# Side-chain edits in a minibinder modeled against RecX

Target, the regulatory protein RecX from Actinomycetes: MRRKGFEETVVADILERYAEVGLIDDAVFARAWVESRHRSRGLSKRSLQGELRRKGVDPDFIDAAVEQVSDEDERAAALELARRRYRSLAGQSDDAVLRKLVGMLARKGYGSGIAIPVVKQVLAEAESDAAELLDEDAHFE

Starting binder, 64 residues: SKRRIFKLKRAISRLEIEIDGANEKIAAGINVGEMKRKRSRLREELRIVQRALAEAEREEAAAQ

Predicted complex (target, then binder):
Amino acid sequence: MRRKGFEETVVADILERYAEVGLIDDAVFARAWVESRHRSRGLSKRSLQGELRRKGVDPDFIDAAVEQVSDEDERAAALELARRRYRSLAGQSDDAVLRKLVGMLARKGYGSGIAIPVVKQVLAEAESDAAELLDEDAHFE
Amino acid sequence: SKRRIFKLKRAISRLEIEIDGANEKIAAGINVGEMKRKRSRLREELRIVQRALAEAEREEAAAQ
């Protein structure tokens, strides 16, 4: 009968334990989560916000935590992800590469406003690198 | 209620932080036996709170 009552007692104890910690610990948690998940997984601010919201963190703490990731940092992370992924896609048409890289970045939570310019930069870098190799090989021995 | 759902979600997040902290100490070789026992306790607490959350969400949906 009271297996539910035992678990209700455990839940009440857990809730009381964390009620005493207050809102400041949620702020610390949110910042630590953002730093860890952005570095280790390259998640966008949008994905980090979604994760924290699903964990029940107050929106004000979520917003404050994601501010520690600058727009420049976020773009740099997306660019590094795209560069790494591009190495496995070299030789495919520019259209195919664009779709696959944008799709990968979308799964990391990057919207088209970041993903499209980032992928275009990767394609431009690859084209420039290829042109340089052709120029260095442009010998007619 | 919606307030209880919020409190349960917050507790889950805090339990996950404590589990992450225990995992970091275990990986660093600090108090490994103690940290493994703490992690096991925290994981059980997490399961209990997750069940309570699922029940609270069902009750909220049924009241709609």

The site is largely helical, with nonpolar and aromatic side chains set among charged ones. On binder helix 1, L8 rests against target L15, R10 forms a salt bridge with target D26, and S13 meets target F29 and K55. Binder R14, L15 and E18 gather around target Y18. Binder helix 2 lies across target V10, V11 and I14, with salt bridges from its E45 to target R17 and its R51 to target E7.

All structures and effects on binding are computed, and none has been tested experimentally. Each variant is built on and compared with the template, the best design up to that point.

## Contacts around target K4 to Y18

A11N is expected to reduce affinity and is not kept. Binder A11 lightly contacts target I14, L15 and Y18, whereas the asparagine variant cannot be placed reliably. A larger, polar amide probably fits poorly in this mostly nonpolar space.

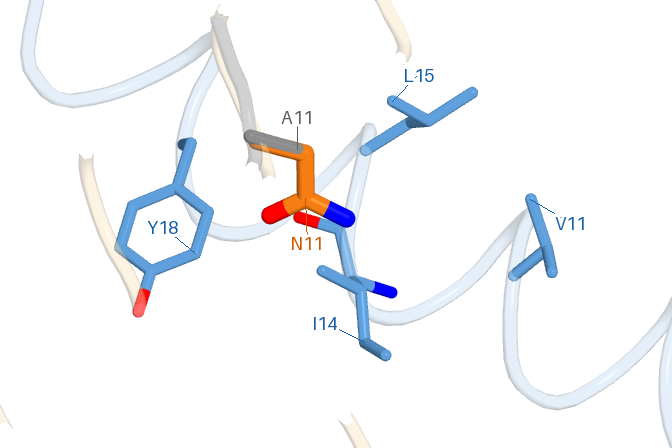
A11N laid onto the template's pose near target V11, I14, L15 and Y18, with the old side chain gray, the new one orange and target residues blue. Dashes in these pictures mark polar contacts in a single prediction; the description keeps to bonds found in a majority of the models.

E55K leaves predicted affinity about the same, so the template stands. Binder E55 only grazes target K4, and the lysine finds no lasting partner. So marginal a contact apparently contributes little.

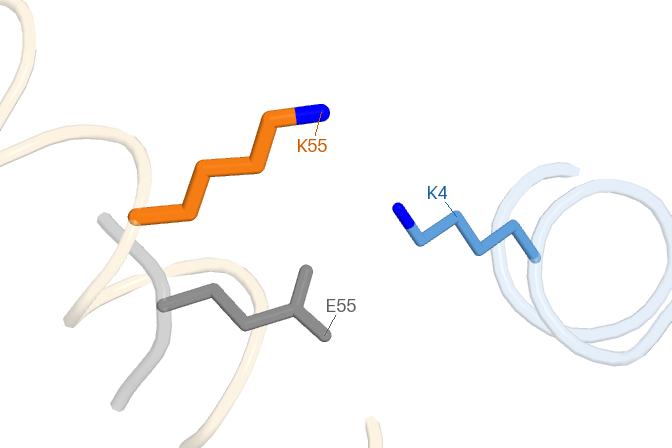
E55K beside target K4.

I48A is predicted to bind about as well as the template and is not adopted. Binder I48 lies against target E7 and V10, and alanine removes most of that side chain. The variant's pose is uncertain, so the contacts do not explain this tolerance.

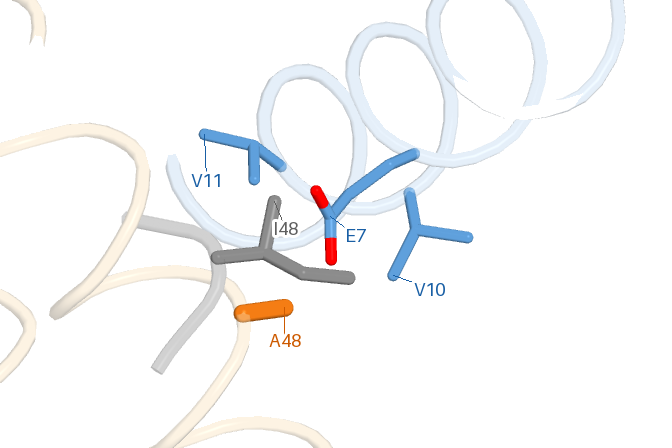
I48A with target E7, V10 and V11.

Together, R51K and E55N make no clear difference to expected affinity, and neither is kept. Lysine at binder position 51 preserves the salt bridge with target E7, suggesting that either positive side chain can serve. Binder N55 gives up only the faint contact with target K4.

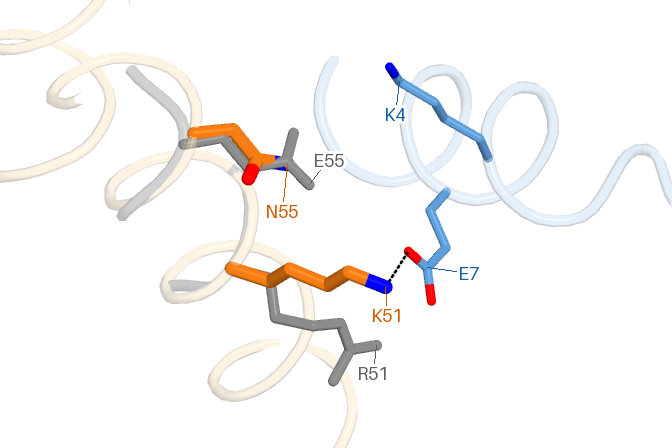
R51K and E55N with target K4 and E7.

## Helix 1 near target L15 and K55

K9W has little effect on predicted binding and is set aside. Binder K9 has no persistent contact with the target, and the tryptophan variant has no dependable pose. Nothing suggests that the large ring finds a useful surface.

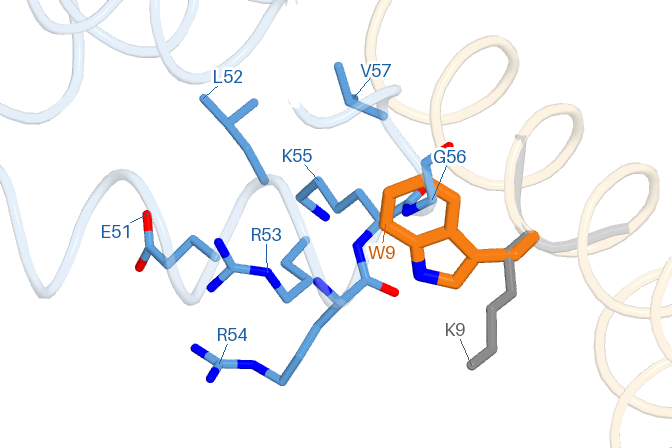
K9W laid onto the template's pose near target E51 through V57.

K9Y also leaves expected affinity essentially unchanged, and the template retains lysine. Again an aromatic ring replaces a side chain with no regular partner, and the binding geometry is unresolved.

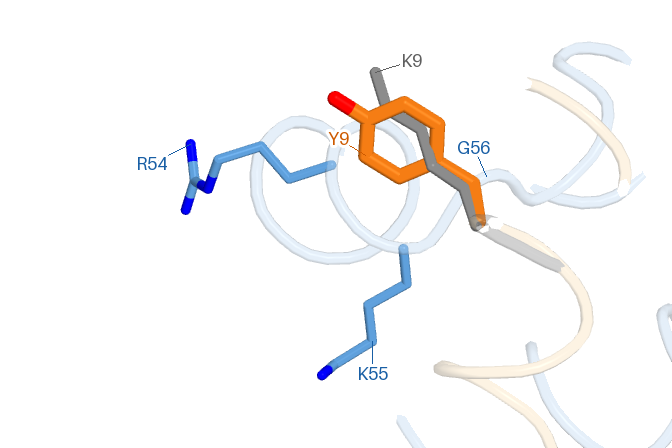
K9Y laid onto the template's pose near target R54, K55 and G56.

The variant with L8W and E16Q is predicted to bind worse and is dropped. In the template, binder L8 sits against target L15 while binder E16 brushes target K55. Tryptophan may be too bulky, or glutamine may remove a weak charge attraction, but the pose is uncertain and neither edit is tested alone.

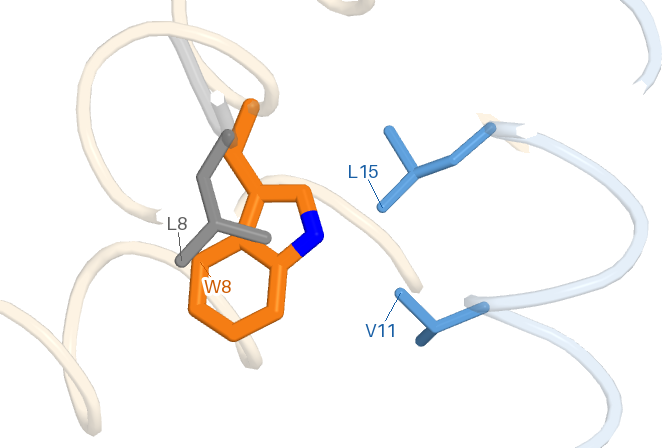
L8W with target V11 and L15.

## Helix 2 positions 43, 44 and 50

Combining R43K with Q50E is expected to enhance affinity, and both edits enter the template. Neither binder position has a sustained contact with the target before or after, so contacts do not explain the gain. A change in overall charge or helix stability is possible, and the credit cannot be divided between the edits.

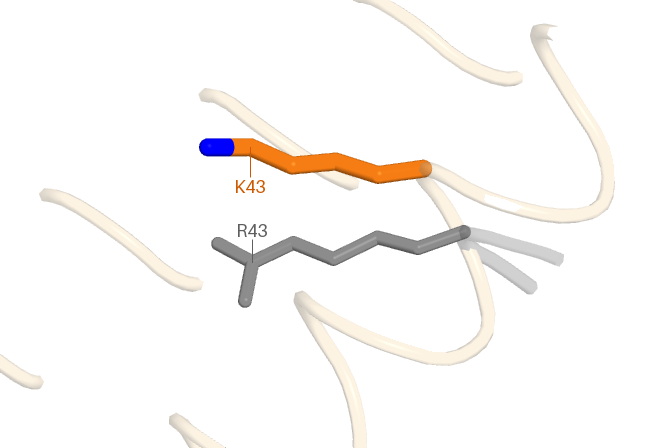
R43K, with no target residue close enough to draw.

With E44R, predicted binding stays level with the new template, which is retained. Neither glutamate nor arginine engages the target consistently here, which may be why the charge reversal is tolerated.

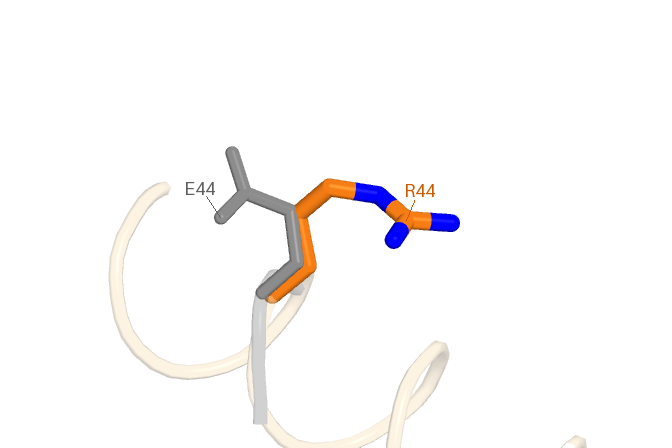
E44R, with no target residue close enough to draw.

## The surface around target I14, L15 and R17

K7E with L8R is expected to reduce affinity, and the pair is discarded. Binder K7 skims target L15 and binder L8 rests against it, but the variant has no reliable placement. Charge at position 8 plausibly spoils a leucine-to-leucine contact, although the reversal at position 7 could also be responsible.

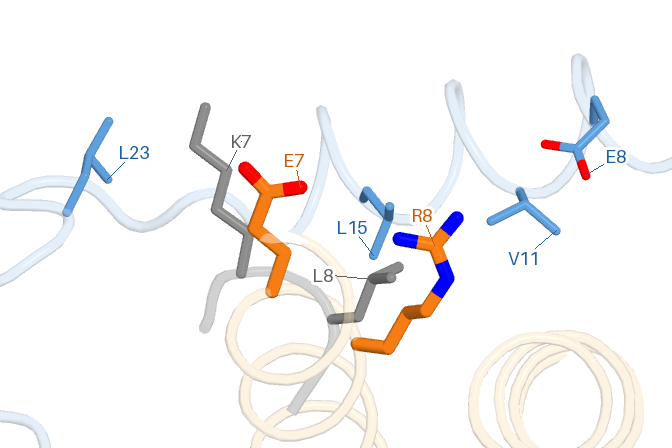
K7E and L8R with target E8, V11, L15 and L23.

E45D is predicted to bind better and is carried forward. Aspartate is one methylene shorter than glutamate, yet keeps both the contact with target I14 and the salt bridge with target R17. Elsewhere, binder D20 now touches and hydrogen-bonds to target S40, binder I48 trades target E7 for I14, and binder E18 loses its hydrogen bond to target Y18. The shorter side chain may let the whole binder settle differently.

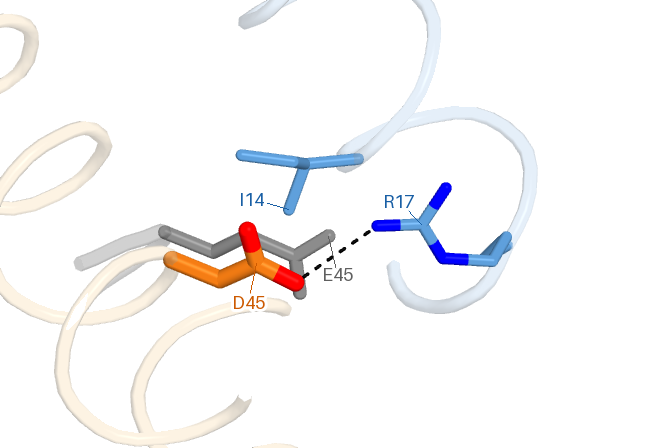
E45D with target I14 and R17.

## Contacts around target Y18, D26 and F29

I17M is expected to reduce affinity, so isoleucine stays. Both side chains contact target F29, A32, W33 and S36, but in the variant binder E55 comes close to the like-charged target E7. That repulsion, or the cost of ordering a flexible methionine, may account for the loss.

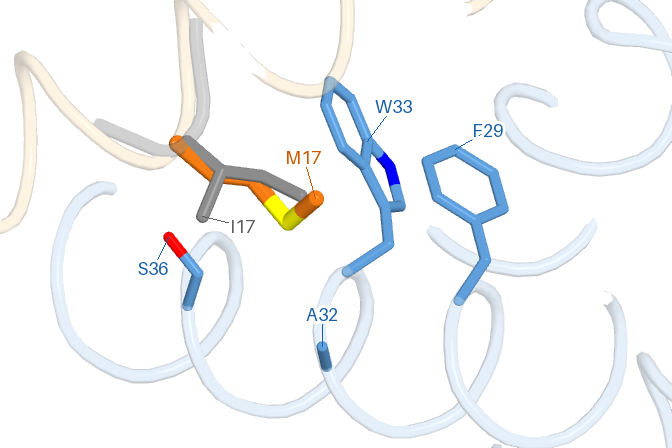
I17M with target F29, A32, W33 and S36.

D45Y is predicted to bind far worse and is rejected. Binder D45 touches target I14 and pairs with target R17, while the tyrosine variant yields no trustworthy pose. Since aspartate also outperforms glutamate, this position seems to prefer a short side chain, and the lost charge may add to the penalty.

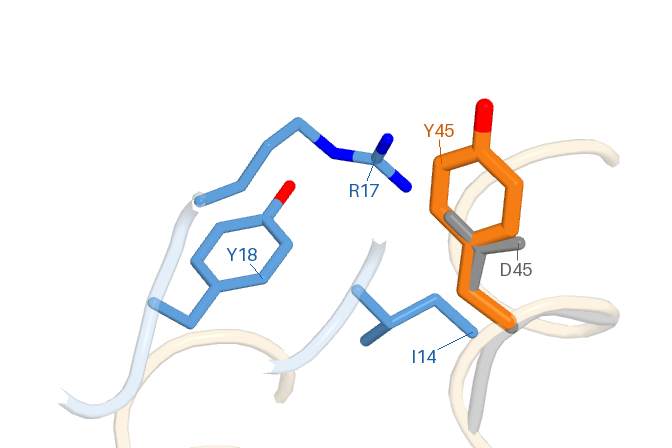
D45Y laid onto the template's pose near target I14, R17 and Y18.

R10Q is expected to reduce affinity sharply, and the template keeps arginine. Binder R10 forms a salt bridge with target D26, lies against target F29 and hydrogen-bonds to the backbone of target G22 and K55. The variant's placement is uncertain, but a shorter, neutral glutamine is unlikely to reproduce this network.

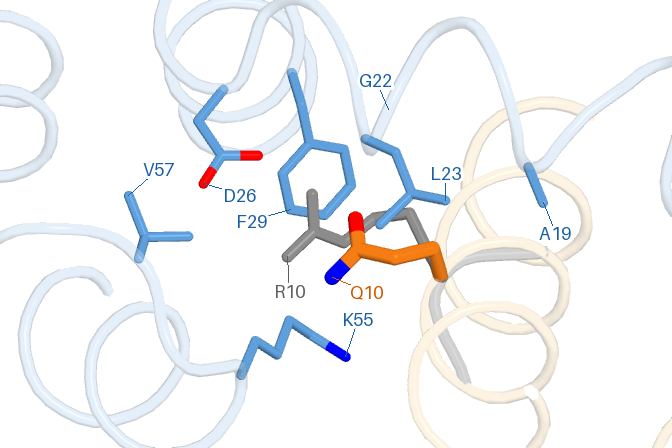
R10Q laid onto the template's pose near target G22, D26, F29 and K55.

R14F is predicted to bind far better and joins the template. Arginine contacts target Y18, V21 and F29, whereas phenylalanine sits among target Y18, L23 and F29. A nonpolar ring probably suits these aromatic and aliphatic neighbors better than a charged group does.

The surrounding contacts also shift. Binder F6 and K7 now reach target I24, and binder R10 gains a backbone hydrogen bond to target L23 while losing the one to target K55. The improvement comes despite the loss of binder D20's hydrogen bond to target S36 and binder D45's salt bridge with target R17.

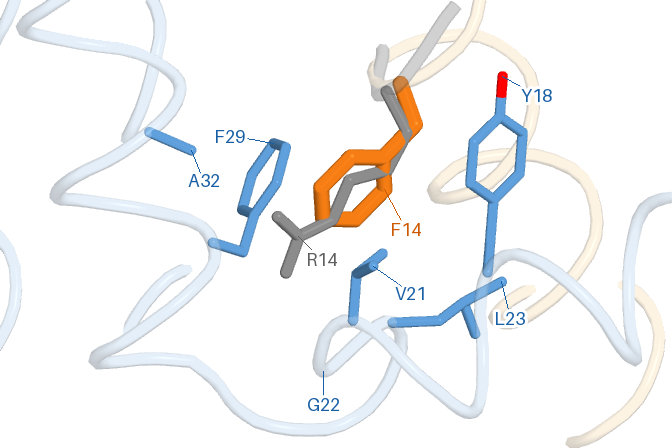
R14F with target Y18, V21, L23 and F29.

Pairing R10Q with E16T is expected to reduce affinity greatly, and neither edit is kept. In this template, binder R10 engages target L23, D26 and F29, and binder E16 forms a salt bridge with target R37. The variant lacks both charges and cannot be positioned with confidence. R10Q was already very costly alone, so it may explain much of the loss, while the share of E16T is unknown.

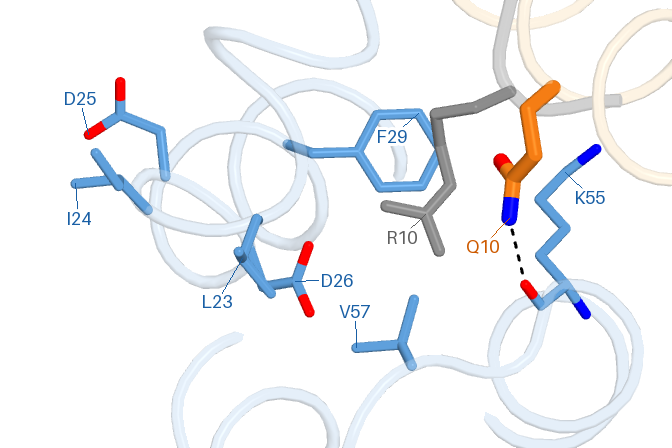
R10Q with target L23, D26, F29 and their neighbors.

The variant carrying L15Q and R51I is predicted to bind far worse and is not adopted. Binder Q15 still contacts target Y18, though with a more polar side chain. Binder I51 loses the salt bridge with target E7, and binder I48 also loses contact with that residue. Removing the repulsion between binder R51 and target R3 apparently does not compensate. Either edit, or both, could drive the decline.

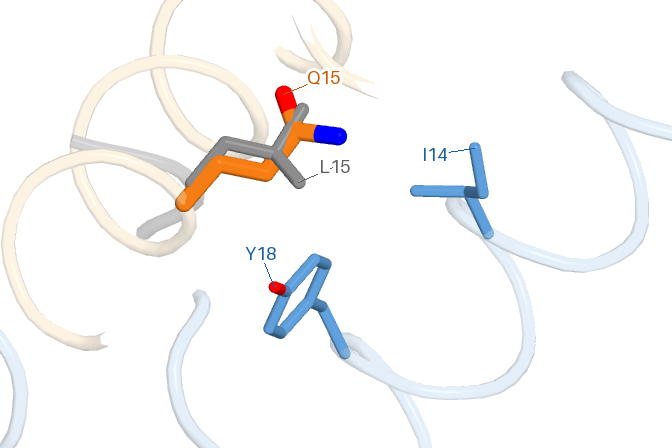
L15Q with target I14 and Y18.

## The whole interface

The best design carries R14F, R43K, E45D and Q50E. It has a confidently modeled interface and is predicted to bind far better than the starting binder.

Final sequence: SKRRIFKLKRAISFLEIEIDGANEKIAAGINVGEMKRKRSRLKEDLRIVERALAEAEREEAAAQ

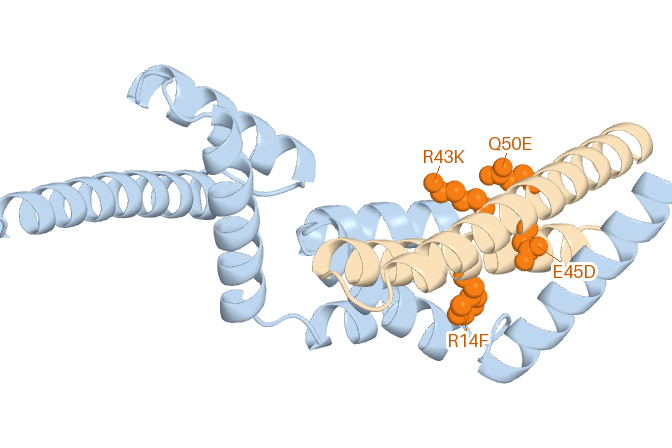
The final complex, with the target pale blue, the binder pale orange and side chains that differ from the start as orange spheres.

The predictions favor a binder anchored by helix 1, with phenylalanine at position 14 among target Y18, L23 and F29, and arginine at position 10 reaching target D26 and the nearby backbone. At binder position 17, they prefer isoleucine to methionine against target A32, W33 and S36. On helix 2, they favor a short aspartate at position 45 beside target I14.

Support from paired edits is less direct. It points to leucines at binder positions 8 and 15, glutamate at 16 near target R37, and a positive side chain at 51 facing target E7. Binder K43 and E50 are favored as a pair without steady contact, while the edits tried at positions 9, 44, 48 and 55 make little difference. The predictions argue against replacing the small alanine at binder position 11 with a polar amide, placing a bulky ring at 45, or exchanging the arginine at 10 for glutamine.